The target is LexA, the bacterial repressor and protease that governs the SOS response to DNA damage. Its site here is a patch of helices and adjoining loops, and the binder is an antibody Fv.

Target sequence: MSSTNKSTIAENIKKYRNKIGISQDKLSKLADVTYNTIIKIESGANINPTIETLSKIAKALNVGVDDLIK

Starting design: VH: QVQLQQSGPRLVRPSQTLSLTCAISGDSLSSSYQRYSWIRQSPSRGLEWLGRTIIGSDPENYYAVSVKSRITVNPDTSRNQFTLQLNSVTPEDTALYYCARDTNPDDDGVYLAYWGQGTLVTVSS VL: QSALTQPASVSGSPGQSITISCTGTSSDIRLLDLLSWYQQHPDKAPKVLLYDATKRASGVSSRFSGSKSGNTASLTISGLQAEDQADYHCSSLASPFTRVFGGGTKLTVL

The two are predicted to dock like this:
């Protein structure tokens, strides 16, 4: 880490998605968000997703929103 | 294709440790995020998932609550196999034990895609 | 106790359709979304039929179909055949990152 912080949200989404064993595409379908939304969040291109988007993703991963941001 | 070959003893005395091995062919344990499970089956409890090992960059094991105090699942990437150890067995641990692969790369599915042949383990004096 | 409940047995005659239910008791919203169905003939390991509640695994006949409504997933076998006589199991992921099975359903083809 450096002057460019890694997104905690991106790392947590990737971690929980992999613990379940689902792809980014499958997560997007389960969460009812677009594939590009998942890609932008996990890549760090979108470091500030909306609360609505985070809530959908957390629900799909069966975790709390706090688990994604902490 | 992926094949799982089980080995291990078929008779174990009470209070001892049950150890089973599952050898994998047609797949490599070095691939990221692969998931392998142990499941057992008995007339009284049906199919019972015991635990899973997740292999790759963030390895982790998960165990069923019913056995978590007694179970260990150990991957061995160098031998392309994984093992089950279940400590302090009782006759209630008598069952047909299966290893399985939790995912199918062909359809992005999360299910038990490939199963070993099964090993009937009897726990008896 | 399992978070997934199945009837112990069902029966049907050749050519008919039958349905096997799998009912969740957990508040885990994902329980039915990642549910899979397995067929198990005597002395054989289970073989997957459906995943994600409704999708057929590769090579599975279209006579097998799945649905979900509320807390219940259903496996329907149409055009029942003698070789469909087997045990049927539902399974899904539960919290935290564990797996559960239903109790199993014995299908008898009359």

The site covers target K15 to S23, K26, L30 and A60 to V63. Binder residues are marked HC (heavy chain) or LC (light chain), and unmarked residues are the target's. Numbering is sequential along each chain. All structures and binding outcomes here are computed predictions, not measurements. Each candidate is made from the baseline, the best design so far.

## Candidate 1

Does HC R35L, in CDR-H1, improve recognition of the target?

Prediction: No, recognition is about the same. Arginine hydrogen-bonds to the N18 backbone and rests against G21. Leucine keeps only the G21 contact and the pose shifts, suggesting that the bond is dispensable. The starting design remains the baseline.

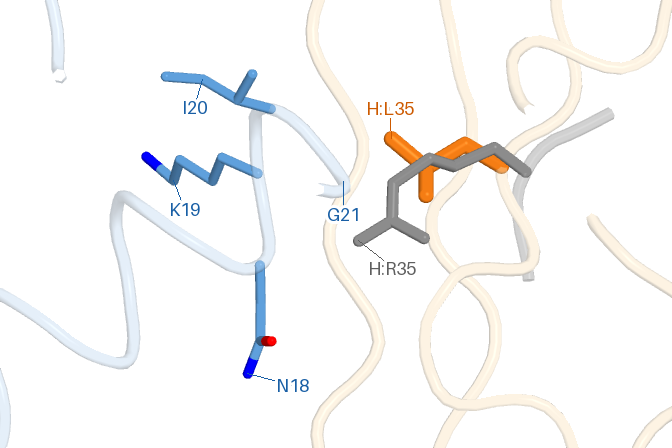
HC R35L beside target N18 to G21, with the old side chain gray, the new one orange and target residues blue. Here and below, any dashes link polar atoms that lie close in one sampled model; some don't hold up in repeat predictions, and the text doesn't count them.

## Candidate 2

Which binds more strongly, HC R35D or the baseline?

Prediction: The baseline, by far. The variant has no reliable pose. Since leucine is tolerated, the likely problem is aspartate itself, whose negative charge would suit nearby backbone carbonyls poorly.

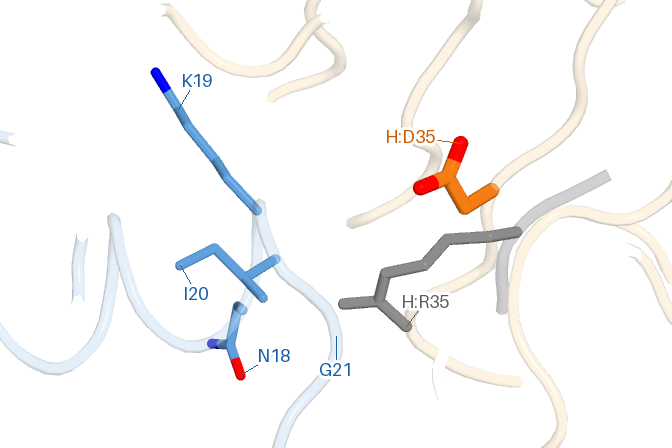
HC R35D beside target N18 to G21.

## Candidate 3

Does binding get worse or better with HC V110W, LC I29E and LC F97D?

Prediction: Much worse, most likely. In the baseline, HC V110 grazes I20 to I22, LC I29 meets K59, and LC F97 in CDR-L3 lies against Y16, K19 and I20. The variant cannot be placed with confidence. Putting a charge on that largely nonpolar surface is a plausible cause, but no replacement is isolated.

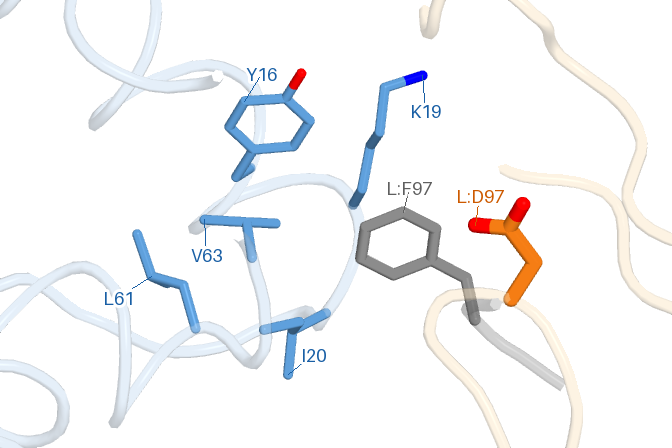
LC F97D, laid onto the earlier pose, with target Y16, K19, I20, L61 and V63.

## Candidate 4

After HC Y33W, HC E60Q and LC F97P, does binding go down?

Prediction: Yes, sharply, and no dependable pose emerges. The replacements remove the tyrosine that hydrogen-bonds to N18, the charge that pairs with K19 and the aromatic ring over I20. Any of these losses could contribute.

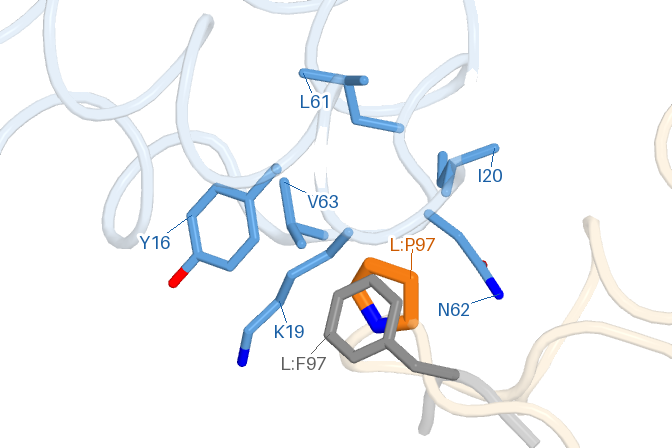
LC F97P with target Y16, K19, I20 and L61 to V63.

## Candidate 5

Would HC V110I, in CDR-H3, improve, impair or maintain binding?

Prediction: It likely impairs binding. Valine only brushes I20 to I22, whereas the larger isoleucine settles against I22. Elsewhere, HC Y33 loses its hydrogen bond to N18, so the extra bulk may disturb the wider fit.

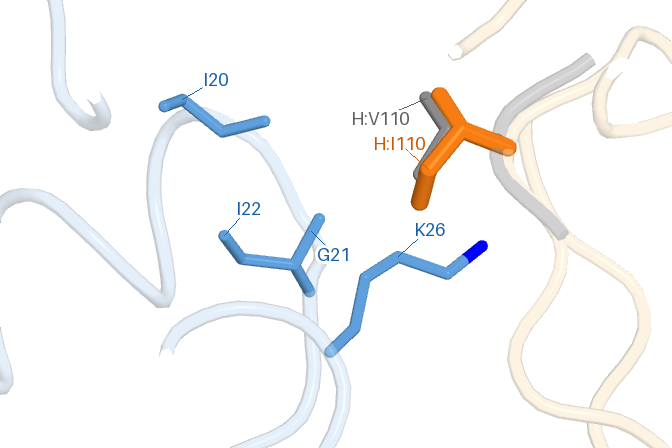
HC V110I with target I20, G21, I22 and K26.

## Candidate 6

Is HC G109W affinity-enhancing, affinity-reducing or neutral?

Prediction: Strongly affinity-reducing. This CDR-H3 glycine sits just within reach of K26, and tryptophan leaves the pose uncertain. There may be no room for its rings, or the loop may need glycine's flexibility.

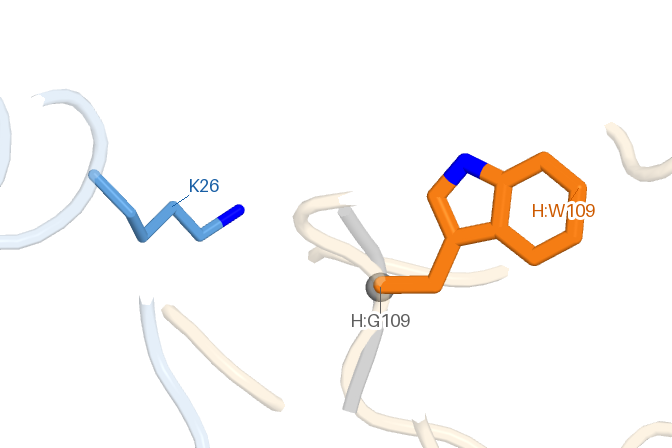
HC G109W beside target K26.

## Candidate 7

Do HC D58Q, HC V110N and LC Y51E improve recognition?

Prediction: No, recognition worsens greatly. Beforehand, HC D58 skims K15 and K19, HC V110 skims I20 to I22, and framework residue LC Y51 has no lasting target contact. The variant lacks a reliable pose, and these faint contacts do not explain so large a loss.

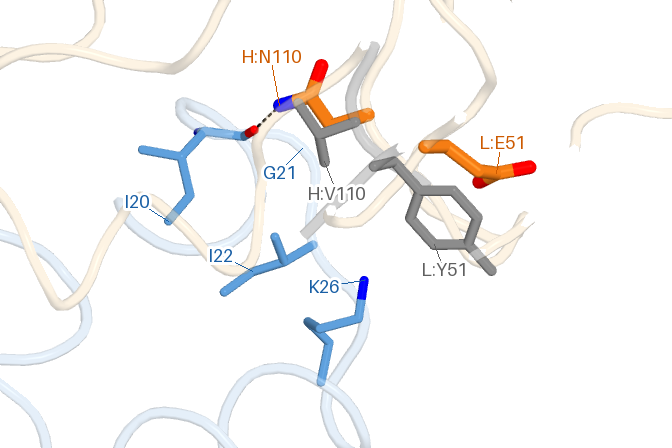
HC V110N and LC Y51E with target I20, G21, I22 and K26.

## Candidate 8

Which binds more strongly, the baseline or a variant with HC E60H, LC R30N and LC L34E?

Prediction: The baseline, by a wide margin. There, HC E60 forms a salt bridge with K19, LC R30 grazes I20 and A60 to N62, and LC L34 leans on target L30. The variant finds no convincing placement. Losing a charge pair and making a nonpolar contact acidic could both hurt, but their effects cannot be separated.

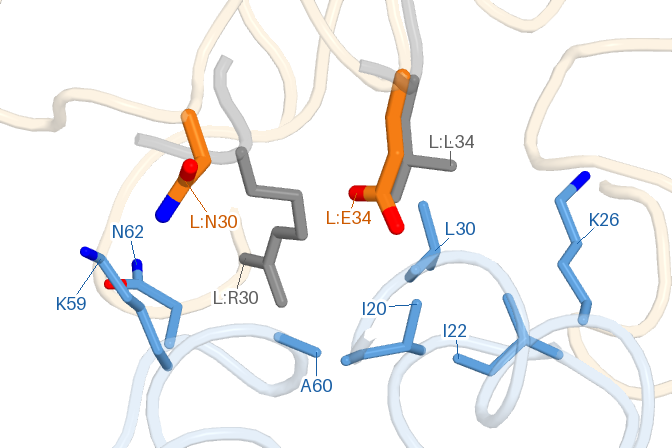
LC R30N and LC L34E, laid onto the earlier pose, with target residues including I20, K26, L30 and A60.

## Candidate 9

Is binding worse or better with LC R30Y, LC D33P and LC S95N?

Prediction: Better, most likely, and all three enter the baseline. In CDR-L1, where arginine made only glancing contact, LC Y30 lies against target I20, L30 and A60 and hydrogen-bonds to the A60 backbone. LC P33 presses on target L30, which aspartate hardly reached. LC N95, like serine, only brushes N62.

Elsewhere, HC D58 gains a salt bridge with K19, and LC P96 meets I20 and N62. The hydrogen bonds from HC Y33 to N18 and HC Y62 to K19 disappear, as does the contact of LC F97 with Y16. Better coverage of the nonpolar patch plausibly explains the gain, though credit belongs to the set.

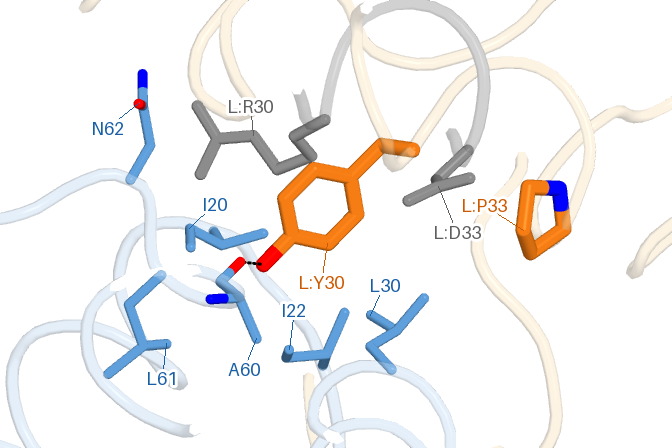
LC R30Y and LC D33P with target I20, I22, L30 and A60 to N62.

## Candidate 10

Does binding fall after LC Y30L?

Prediction: Yes, it falls, so tyrosine stays. Leucine gives up the ring's packing and its bond to A60, merely grazing N62. LC I29 and LC L31 pick up contacts with N62, but LC P96 leaves I20 and HC P105 loses a backbone hydrogen bond with S23. In this background, the new contacts apparently fail to compensate.

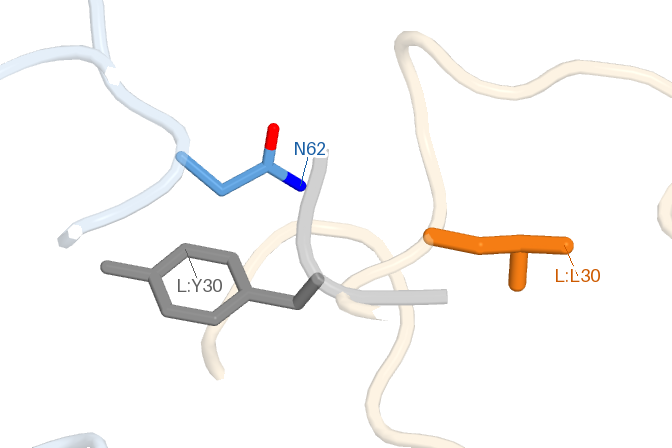
LC Y30L near target N62, with the old binder laid onto the new pose.

## Candidate 11

Would HC D108R, LC Y30F and LC D52Y improve, impair or maintain binding?

Prediction: They likely impair it severely, leaving no trustworthy pose. The baseline holds K26 through a backbone hydrogen bond from HC D108 and a salt bridge from LC D52. Removing both acids and adding a positive charge probably disfavors that lysine. Phenylalanine also lacks tyrosine's hydroxyl for bonding to A60, so the cause may be shared.

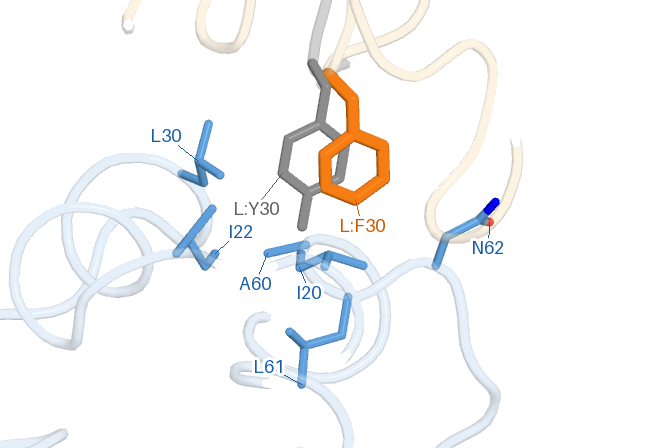
LC Y30F with target I20, I22, L30 and A60 to N62.

## Candidate 12

Is LC F97Y affinity-enhancing, affinity-reducing or neutral?

Prediction: Affinity-enhancing, and it joins the baseline. Tyrosine preserves the ring's contacts with K19 and I20 and adds a hydrogen bond to the L61 backbone. LC I29 also gains contact with target L30, while HC D58 loses its salt bridge with K19. The hydroxyl probably helps by anchoring a ring that already fits.

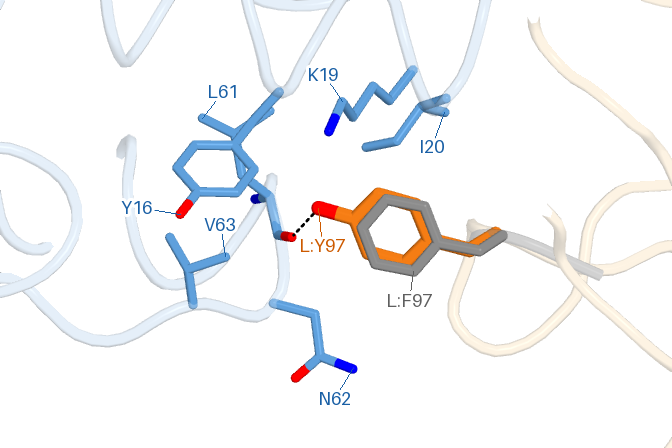
LC F97Y with target Y16, K19, I20 and L61 to V63.

## Candidate 13

With LC Y97 in place, does LC Y30L improve recognition?

Prediction: No, recognition is essentially unaffected, and the baseline stands. Leucine loses tyrosine's contacts with target I20, L30 and A60, and LC I29 also leaves the latter two. The contacts do not explain why this is now tolerated. Perhaps the bond from LC Y97 reduces dependence on CDR-L1.

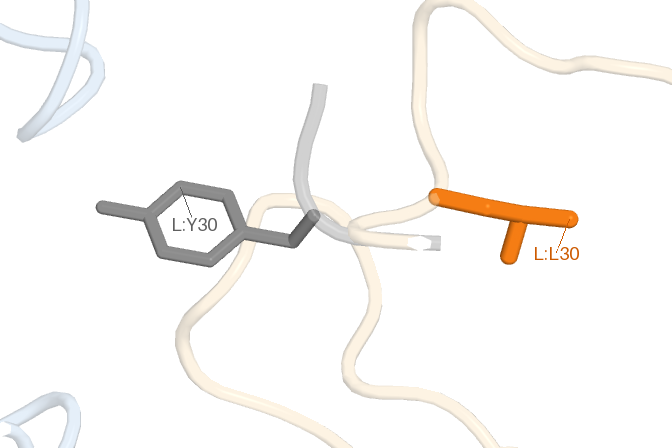
LC Y30L, with the old binder laid onto the new pose and no target residue close enough to draw.

## Candidate 14

Which binds more strongly, LC T54S or the baseline?

Prediction: Neither; they look equivalent, and threonine is kept. Neither side chain makes lasting target contact from this CDR-L2 position, which probably explains why losing a methyl group matters little.

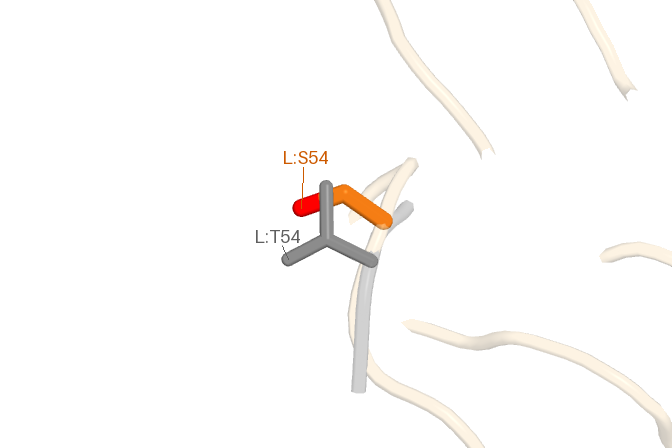
LC T54S, with no target residue close enough to draw.

## Candidate 15

Does binding get worse or better with LC L93V, in CDR-L3?

Prediction: Most likely neither, so leucine stays. The shorter valine loses faint contacts with I20 and I22. Elsewhere, HC D108 trades its backbone hydrogen bond to K26 for a salt bridge, and hydrogen bonds form to K19 and K59, while HC P105 loses its bond with S23 and HC V110 leaves K26. These changes may roughly cancel.

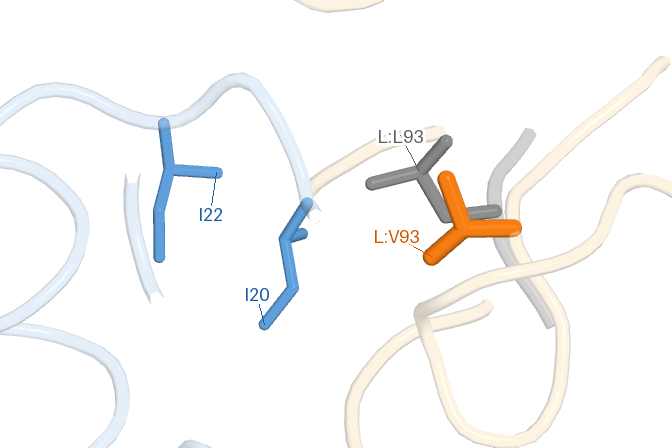
LC L93V with target I20 and I22.

## Candidate 16

After LC D28N, LC Y30L and LC T54S, does binding go down?

Prediction: No, it stays about level, and none is carried forward. LC positions 28 and 54 have no persistent target contact before or after. Leucine again forfeits tyrosine's contacts, and LC I29 leaves target L30 and A60, while LC L31 gains contact with target L30. This again suggests some tolerance in CDR-L1 when LC Y97 is present.

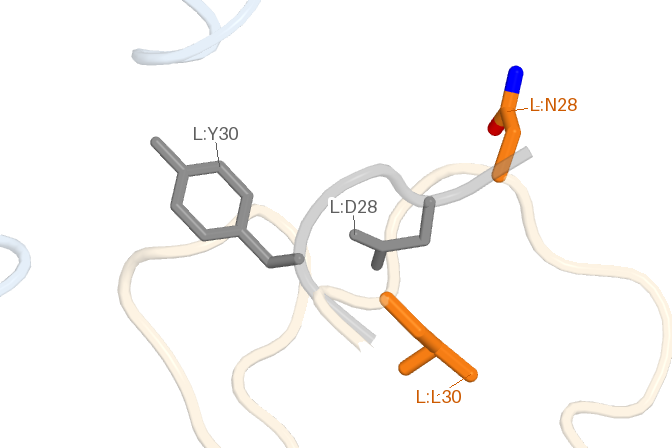
LC Y30L and LC D28N, with the old binder laid onto the new pose and no target residue close enough to draw.

## The resulting design

Candidate 12 is the best overall, carrying LC R30Y, LC D33P, LC S95N and LC F97Y. It is predicted to bind far better than the start, with moderate confidence in the modelled interface.

Final design: VH: QVQLQQSGPRLVRPSQTLSLTCAISGDSLSSSYQRYSWIRQSPSRGLEWLGRTIIGSDPENYYAVSVKSRITVNPDTSRNQFTLQLNSVTPEDTALYYCARDTNPDDDGVYLAYWGQGTLVTVSS VL: QSALTQPASVSGSPGQSITISCTGTSSDIYLLPLLSWYQQHPDKAPKVLLYDATKRASGVSSRFSGSKSGNTASLTISGLQAEDQADYHCSSLANPYTRVFGGGTKLTVL

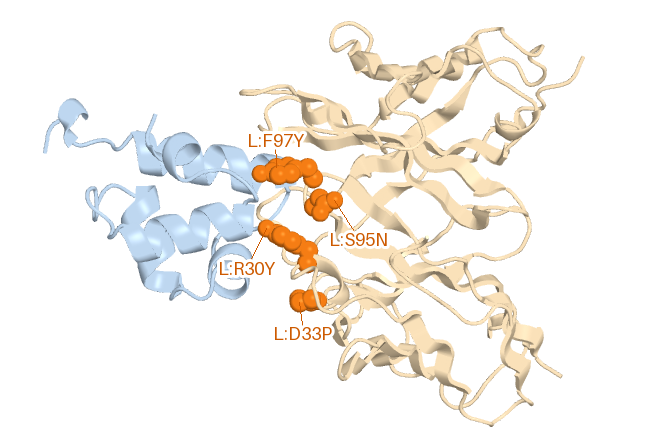
The whole final complex, with the target pale blue, the binder pale orange and side chains that differ from the start as orange spheres.

## What this target wants

The predictions favor aromatic rings that cover the nonpolar surface around I20 while hydrogen-bonding to the target backbone. The clearest case is LC Y97, which reaches L61. LC Y30 does likewise at A60, although its advantage over leucine appears only before LC Y97 is present. Nonpolar LC I29 and LC P96 add packing nearby.

The favored model also pairs acids with the target's basic residues: HC E60 with K19, LC D52 with K26 and HC D106 with R17. None is tested alone. CDR-H3 adds backbone hydrogen bonds from HC P105 to S23 and HC D108 to K26, and fares better with glycine at HC 109 and valine at HC 110 than with the larger residues tried.

The predictions argue against extra bulk at those two positions and against aspartate at HC 35. Less certainly, since the evidence comes from combined replacements, they disfavor removing the ring at LC 97 or the acids facing K19 and K26.